Editing a Minibinder Against a PadR-Like Transcriptional Regulator

The binder covered a surface of helices and neighbouring strands on its target, a PadR-like family transcriptional regulator from Methanobacteriales. This surface mixed aromatic rings and prolines with positively charged side chains.

Target sequence: MKNGRAPPKDEAQPEYEEETDELSCEDLKCEDLKNLPKYDKAIIKGFMRGFGKAMILWLINRERMHGYEVMTKLNEFFPSENQKKVPGPSMVYPVLHGLERRGLIKGTWESQGKRKVKYYEITEEGAGTIMRIKLIFKCHIMPHCEEFWNDMFLKNKE

Starting binder sequence: GYSEEDLDEIFNELADIFEEVVREYPDIKKAEKLYKIFRKKAKKKGIPEFAIQQFKELFDFLYN

The two are predicted to dock like this:
């Protein structure tokens, strides 16, 4: 307990472990998310970037929709405390354009009174991509990384 | 105000401009400088400032 070689052990590992045998969702506040260490934020952003693309493609595979609808549905998955749109249009729309450029979705402008709205639908290539992602995760990644996946991404106990 | 359809059209255009700026200025490594170019192009097309600003964080992420 001396500080002779003290890296960051002052963050009171005992506080968390002594009062809670396991970390629970109620312990995480939105202000804690804003104050995460820079490296923690970088790791989380990496996960979200990959998952975000897959989630957008998955949504369009289920239902034809325009970009604002995609953004709205994603916001239902990622509630924000004081921010209205997380993810916002600067994340969603460039991803949609990239998926379109790769031929995974097809965008069609449709008249909506005096305005045009760009609807997206899945292509055969896009449906194939989702199928391959499902197979890779279900048949290779999940069975070989079950402990990691359960510990990191699934709720404790069932 | 702006309907969801109005915003969809605007955000699609902003994404096009973003891709254009990144493609046309590959040597600029300062987020603020890229954003200023992006903002100038978007304003020239009549896009309102509140929508342009929603893309600012995209540039802050690129080089920070």
């Amino acid at each position: 307990m001396k500080n002779g070689r003290a890296p960051p052990k002052d963050e009171a590992q005992p506080e968390y472990e002594e009062e809670t045998d396991e970390l629970s969702c109620e312990d995480l506040k939105c202000e804690d998310l804003k104050n995460l260490p820079k490296y923690d934020k970088a790791i989380i952003k990496g996960f979200m970037r990959g998952f975000g693309k897959a989630m957008i493609l998955w949504l369009i595979n289920r239902e034809r929709m325009h970009g604002y609808e995609v953004m709205t549905k994603l916001n239902e998955f990622f509630p924000s405390e004081n921010q209205k749109k997380v993810p916002g249009p600067s994340m969603v729309y460039p991803v949609l354009h990239g998926l379109e450029r790769r031929g995974l979705i097809k965008g069609t402008w449709e008249s909506q009174g005096k305005r045009k709205v760009k609807y997206y639908e899945i292509t055969e290539e896009g449906a194939g991509t989702i199928m391959r992602i499902k197979l890779i995760f279900k048949c290779h990644i999940m069975p070989h990384c079950e402990e990691f996946w359960n510990d990191m991404f699934l709720k404790n106990k069932e | 105000g702006y309907s969801e359809e109005d915003l969809d059209e605007i955000f699609n255009e902003l994404a096009d401009i973003f891709e254009e700026v990144v493609r046309e200025y590959p040597d600029i490594k300062k987020a603020e400088k890229l954003y200023k170019i992006f903002r100038k192009k978007a304003k020239k097309k009549g896009i309102p400032e509140f929508a342009i600003q929603q893309f600012k964080e995209l540039f802050d992420f690129l080089y920070n």

The 64-residue minibinder laid its first helix across target Tyr68, Tyr93, His97 and the strands, while its third helix met target Pro89, Ser90, Pro94, Lys45 and Arg49. Each round edited the best design so far, called the reference. Nothing was tested at the bench, and every structure and effect on binding was a computed prediction.

Round 1. With aspartate 6 changed to glutamate, predicted binding weakened. Either acid at this first-helix position packed against target Arg115 and formed a salt bridge with it, so the local contacts did not explain the decline. Farther away, binder Leu58 lost its contact with target Ser90. Asp6 was kept.

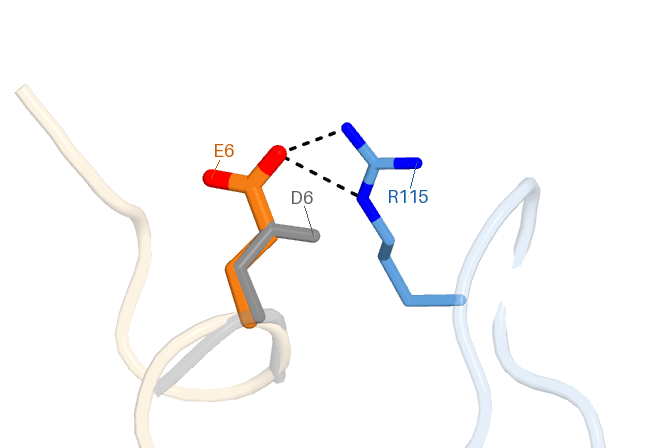
Aspartate 6 to glutamate beside target Arg115, with the old side chain gray, the new one orange and the target residue blue. Here and below, any dashes link polar atoms that lie close in one sampled model; the text follows the consensus of the predictions, so the two can differ.

Round 2. Between the reference and a variant changing asparagine 12 to histidine and leucine 62 to asparagine, the better predicted binder was the variant. His12 preserved the hydrogen bond to target His97 and the packing against Tyr93, Trp109 and Lys118, and also reached Tyr120. In the third helix, Asn62 grazed target Arg49, where leucine had made no lasting contact. A ring may have suited the aromatic surroundings of position 12, but neither edit was tested alone. Both were carried forward.

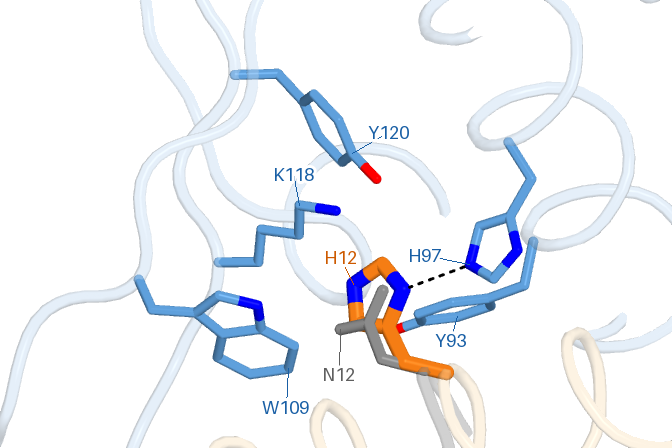
Asparagine 12 to histidine among target Tyr93, His97, Trp109, Lys118 and Tyr120.

Round 3. Glutamate 9 to glutamine was flagged in the predictions as probably tighter than the reference. The glutamate had rested against target Trp109, and the glutamine reached Lys116 as well. A neutral amide may have sat more comfortably than a charged carboxylate beside the tryptophan ring. The edit was retained.

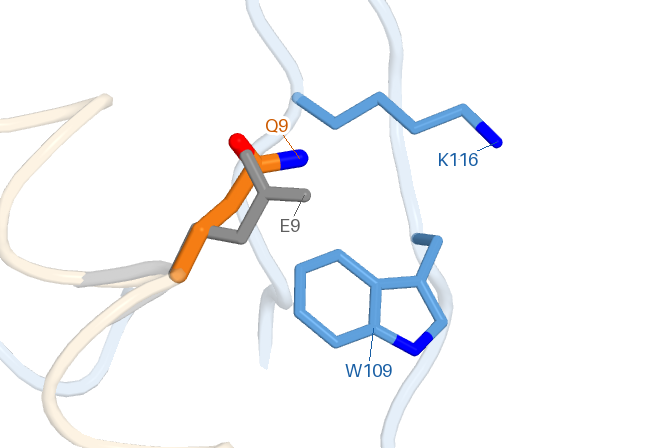
Glutamate 9 to glutamine beside target Trp109 and Lys116.

Round 4. With aspartate 6 changed to tryptophan and leucine 58 to glutamine, modelled binding weakened sharply. Trp6 lay against target Arg115, which the aspartate only brushed in this reference. Gln58 merely skimmed target Ser90 and Met91, whereas leucine had packed against Ser90. Losing either the negative charge or the nonpolar packing could have been costly, and both edits were dropped.

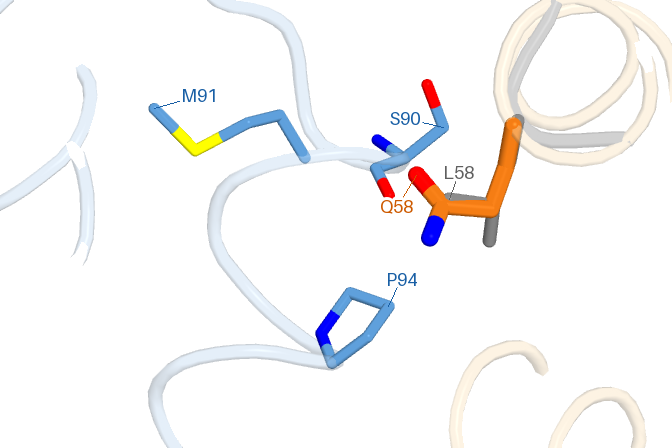
Leucine 58 to glutamine near target Ser90, Met91 and Pro94, with the old binder laid onto the new pose.

Round 5. Of the reference and a variant changing arginine 39 to phenylalanine and glutamate 57 to proline, neither was predicted to bind better. Position 39, in the second helix, made no lasting target contact in either form, and position 57 only grazed target Ser90 before and after. Such peripheral positions were consistent with an unchanged result. The reference stood.

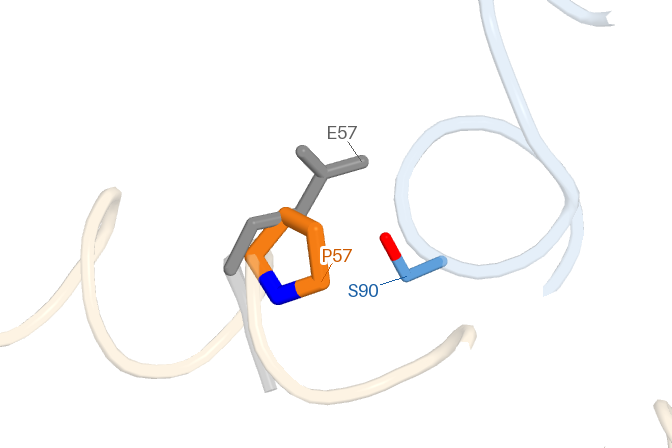
Glutamate 57 to proline beside target Ser90.

Round 6. Phenylalanine 18 to tyrosine, together with glutamate 57 to proline, was marked as probably tighter in the predictions. Neither ring at position 18 engaged the target steadily, and Pro57 again just brushed target Ser90, so the contacts left the gain unexplained. The contrast with round 5 hinted at Tyr18 but did not isolate it. Both edits entered the reference.

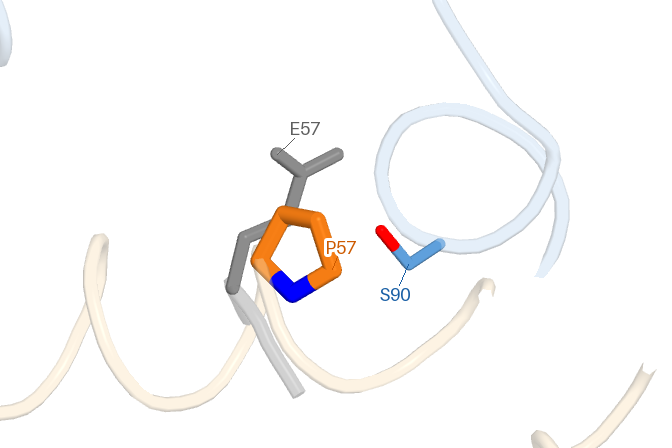
Glutamate 57 to proline, drawn with target Ser90.

Round 7. With phenylalanine 11 changed to valine and phenylalanine 55 to threonine, computed binding fell steeply. Phe11 had lain against target Tyr68, Pro89 and Tyr93, and Phe55 against target Pro89, Ser90 and Pro94. The variant sat differently, with Val11 on target Met131, Lys134, Leu135 and Lys138, and Thr55 scarcely reaching target Leu135. The small, branched side chains probably could not replace the broad rings at the original site. Both phenylalanines stayed.

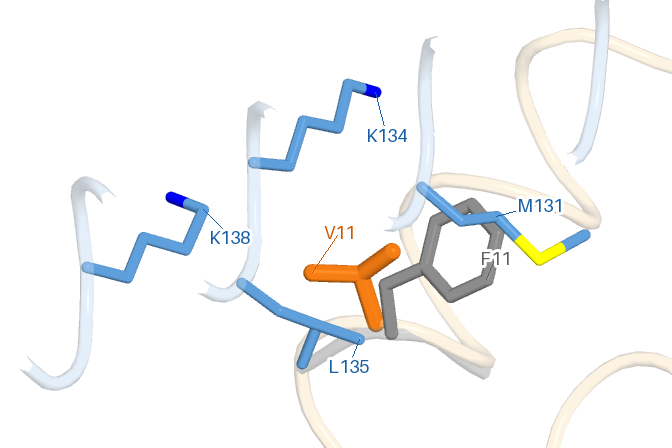
Phenylalanine 11 to valine with target Met131, Lys134, Leu135 and Lys138, the old binder laid onto the new pose.

Round 8. When the reference was compared with a variant changing aspartate 27 to lysine and leucine 58 to isoleucine, the variant was expected to bind better. Position 27, in a loop, had no lasting target contact either way. Ile58 kept leucine's packing against target Ser90, added Pro94, and hydrogen-bonded to Ser90 through its own backbone. Branching nearer the backbone may have improved the fit, although Lys27 could have contributed indirectly. Both edits were kept.

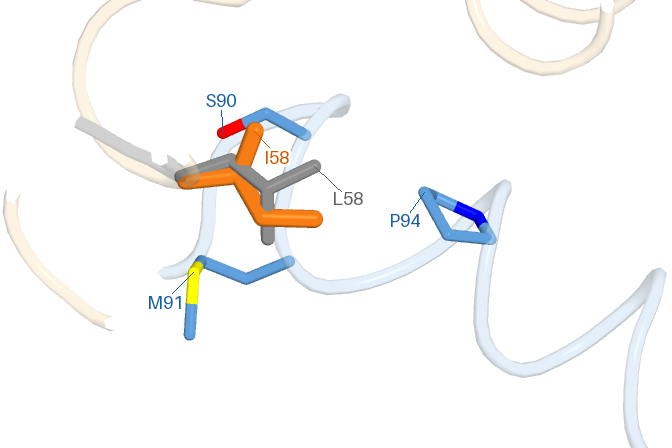
Leucine 58 to isoleucine beside target Ser90, Met91 and Pro94.

Round 9. Phenylalanine 55 to asparagine, paired with asparagine 62 to histidine, was predicted to be much looser than the reference. Asn55 still met target Ser90 but gave up Pro89 and Pro94, whose nonpolar rings offer little to a small amide. His62 exchanged a hydrogen bond with target Arg49 for a glancing touch. Either loss could have mattered, and the variant was discarded.

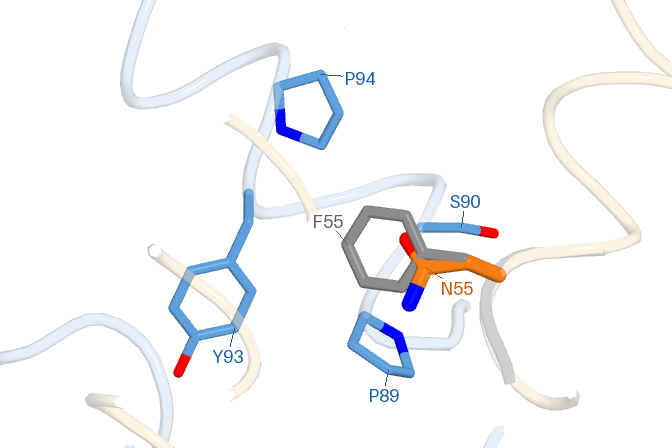
Phenylalanine 55 to asparagine among target Pro89, Ser90, Tyr93 and Pro94.

Round 10. With phenylalanine 55 changed to isoleucine and phenylalanine 61 to leucine, predicted binding weakened greatly. Ile55 held only target Pro89. Phe61 had spanned target Lys45, Met48, Arg49 and Met91, but Leu61 reached only Lys45 and lost the backbone hydrogen bond to it. The hydrogen bonds from binder Ile58 and Asn62 also disappeared. Hydrophobic character alone was apparently insufficient at one or both positions. The reference was unchanged.

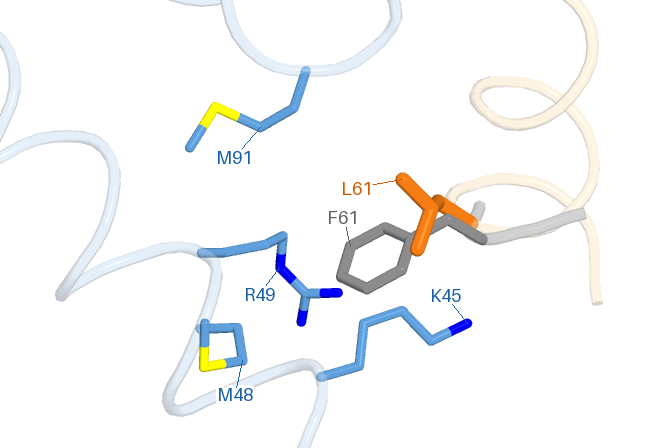
Phenylalanine 61 to leucine among target Lys45, Met48, Arg49 and Met91.

Round 11. Between the reference and a variant changing aspartate 16 to proline and glutamine 54 to tyrosine, the better modelled binder was the reference, by a wide margin. Tyr54 reproduced glutamine's contacts with target Pro89 and Ser90. Pro16 lay more fully against target His97 than aspartate had, but binder His12 lost its hydrogen bond to that residue and formed one with target Tyr120. Proline, which lacks a backbone amide hydrogen, may have distorted the first helix. Neither edit was kept.

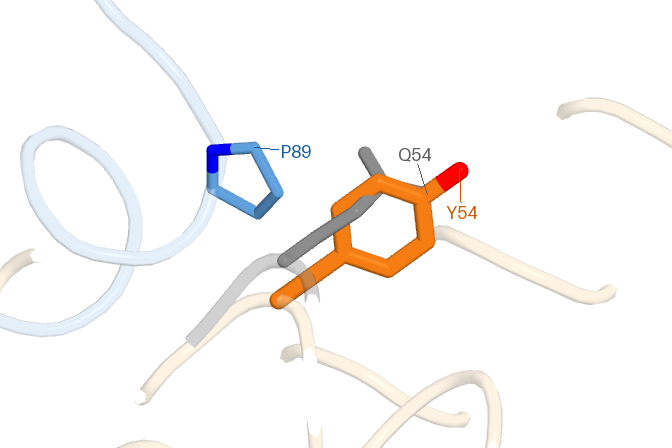
Glutamine 54 to tyrosine beside target Pro89.

Round 12. Phenylalanine 55 to tyrosine was flagged as probably indistinguishable from the reference in computed binding. The new ring covered target Pro89, Ser90 and Pro94 as before, although binder Gln9 lost its hydrogen bond to the backbone of target Lys116. Set beside the threonine, asparagine and isoleucine variants, this suggested that the aromatic ring mattered and the hydroxyl added little. Phe55 remained.

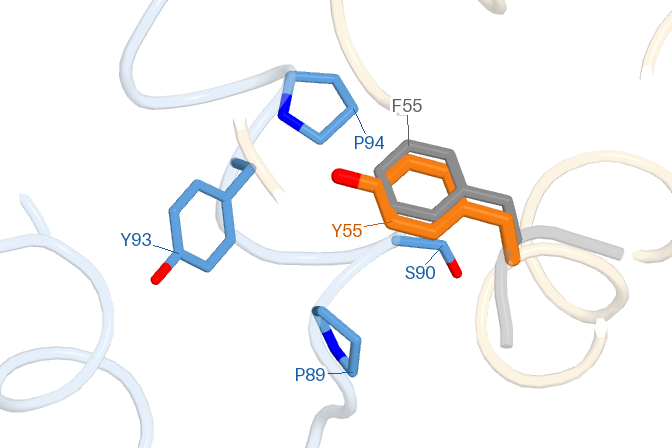
Phenylalanine 55 to tyrosine among target Pro89, Ser90, Tyr93 and Pro94.

Round 13. With isoleucine 58 changed to methionine and aspartate 60 to proline, expected binding dropped sharply. Met58 still packed against target Ser90 and Pro94 but lacked the backbone hydrogen bond to Ser90. Pro60 lost aspartate's faint contact with target Lys45, and binder Phe61 left target Arg49. A flexible methionine or a proline-strained third helix could have loosened this region. Both edits were rejected.

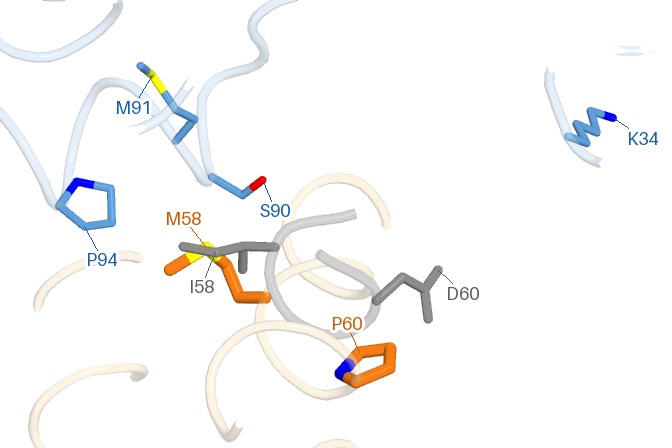
Isoleucine 58 to methionine and aspartate 60 to proline, with target Lys34, Ser90, Met91 and Pro94.

Round 14. Of the reference and a variant changing aspartate 6 to serine and phenylalanine 11 to glutamine, the reference was predicted to bind far better. The edits removed the acid that paired with target Arg115 and the ring that lay among target Tyr68, Pro89 and Tyr93. The variant could not be placed reliably, so no new contacts could be read. It was set aside.

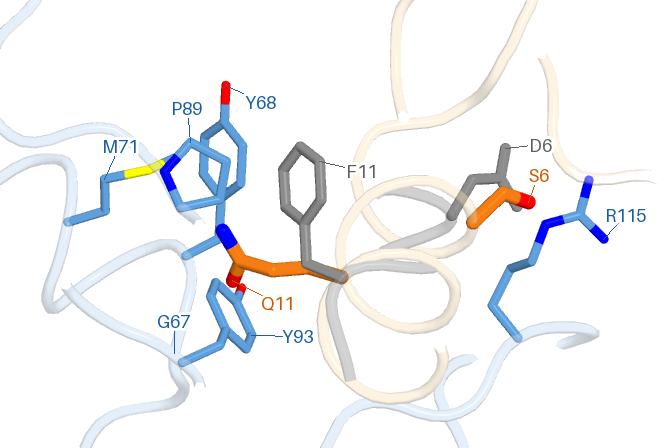
Aspartate 6 to serine and phenylalanine 11 to glutamine, laid onto the earlier pose near target Tyr68, Pro89, Tyr93 and Arg115.

Round 15. Glutamate 19 to arginine came out of the predictions as probably looser than the reference. Glu19 had formed a hydrogen bond with target His97 and a salt bridge with Arg101. The arginine lost these and rested against target Arg101, bringing like charges together. Exchanging attraction for repulsion was the likely cost, and Glu19 was retained.

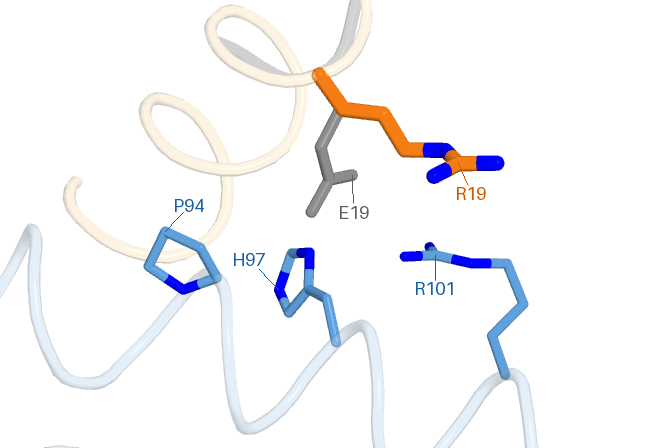
Glutamate 19 to arginine near target Pro94, His97 and Arg101.

Round 16. With histidine 12 changed to proline and alanine 15 to glutamine, modelled binding weakened severely. His12 had bridged target His97 and the strands, while Ala15 had nestled against target Tyr93, Pro94 and His97. No dependable arrangement emerged for the variant. Proline may have disrupted the helix, or glutamine may have overfilled the space left for a methyl group. Neither edit went forward.

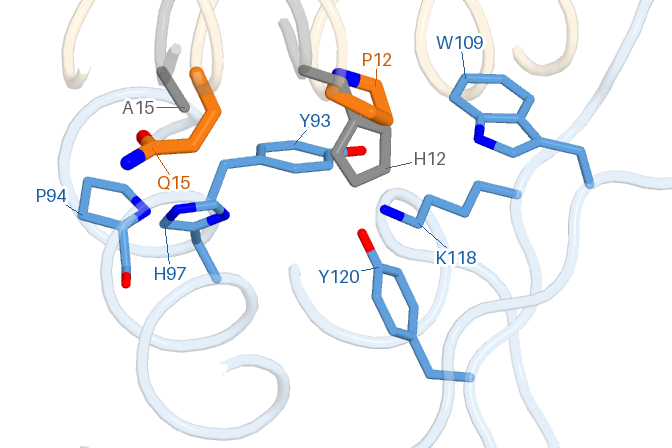
Histidine 12 to proline and alanine 15 to glutamine among target Tyr93, Pro94, His97 and Trp109.

Round 17. Between the reference and a variant changing isoleucine 58 and asparagine 62 to phenylalanine, the reference was by far the better predicted binder. Phe58 met target Ser90 and Met91 but lost Pro94 and the backbone hydrogen bond. Phe62 gave up the hydrogen bond to target Arg49, instead packing against Lys45, Arg49 and Met91 and bonding to Lys45 through its backbone. Binder Phe55 and Phe61 lost target Pro94 and Arg49, respectively, suggesting that the new rings crowded the existing ones. The reference stood.

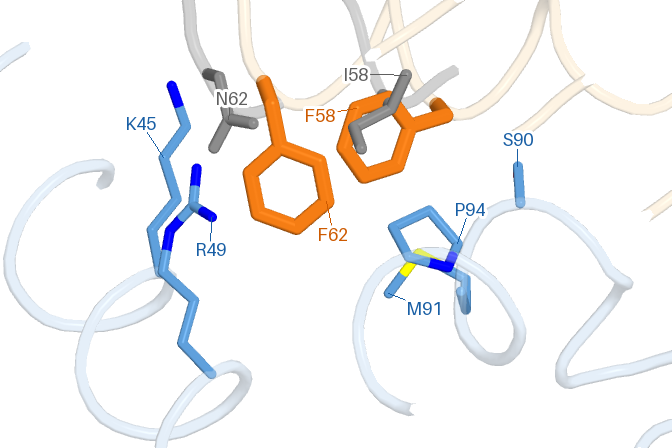
Isoleucine 58 and asparagine 62 to phenylalanine, with target Lys45, Arg49, Ser90, Met91 and Pro94.

The best design was the one reached in round 8, and it was predicted to bind far better than the start. It had acquired Gln9, His12, Tyr18, Lys27, Pro57, Ile58 and Asn62.

Final binder sequence: GYSEEDLDQIFHELADIYEEVVREYPKIKKAEKLYKIFRKKAKKKGIPEFAIQQFKPIFDFNYN

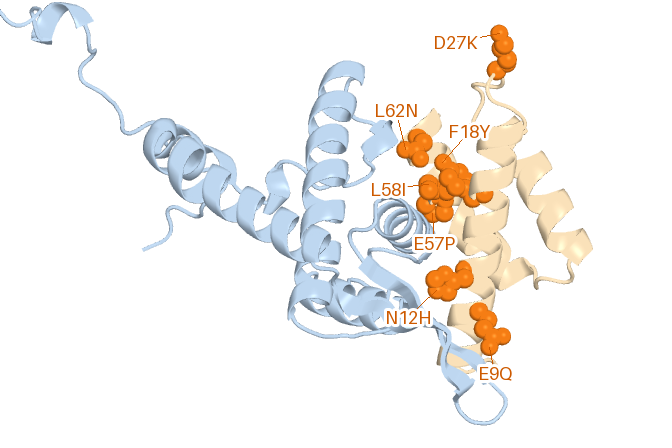
The final complex, with the target pale blue, the binder pale orange and side chains that differ from the start as orange spheres.

Along the binder's first helix, the predictions favored acids facing the target's arginines: aspartate rather than glutamate at 6 for Arg115, and glutamate at 19 for Arg101. Between them, the favored design had a neutral amide at 9, an aromatic ring at 11, a hydrogen-bonding histidine at 12 and a small side chain at 15. Binder Asp8 hydrogen-bonded to target Tyr93 and the backbone of Gly67, Tyr68 and Lys118, but was never varied.

Along the third helix, the predictions favored phenylalanine or tyrosine at 55 against the target's prolines, isoleucine at 58, phenylalanine at 61, and asparagine at 62 facing target Arg49. They disfavored a positive charge at 19 and variants that shrank the interface phenylalanines, added rings at both 58 and 62, or placed proline at 12, 16 or 60, although proline was tolerated at 57. Most of these preferences came from paired edits and were less certain than those from single edits at 6, 9, 19 and 55.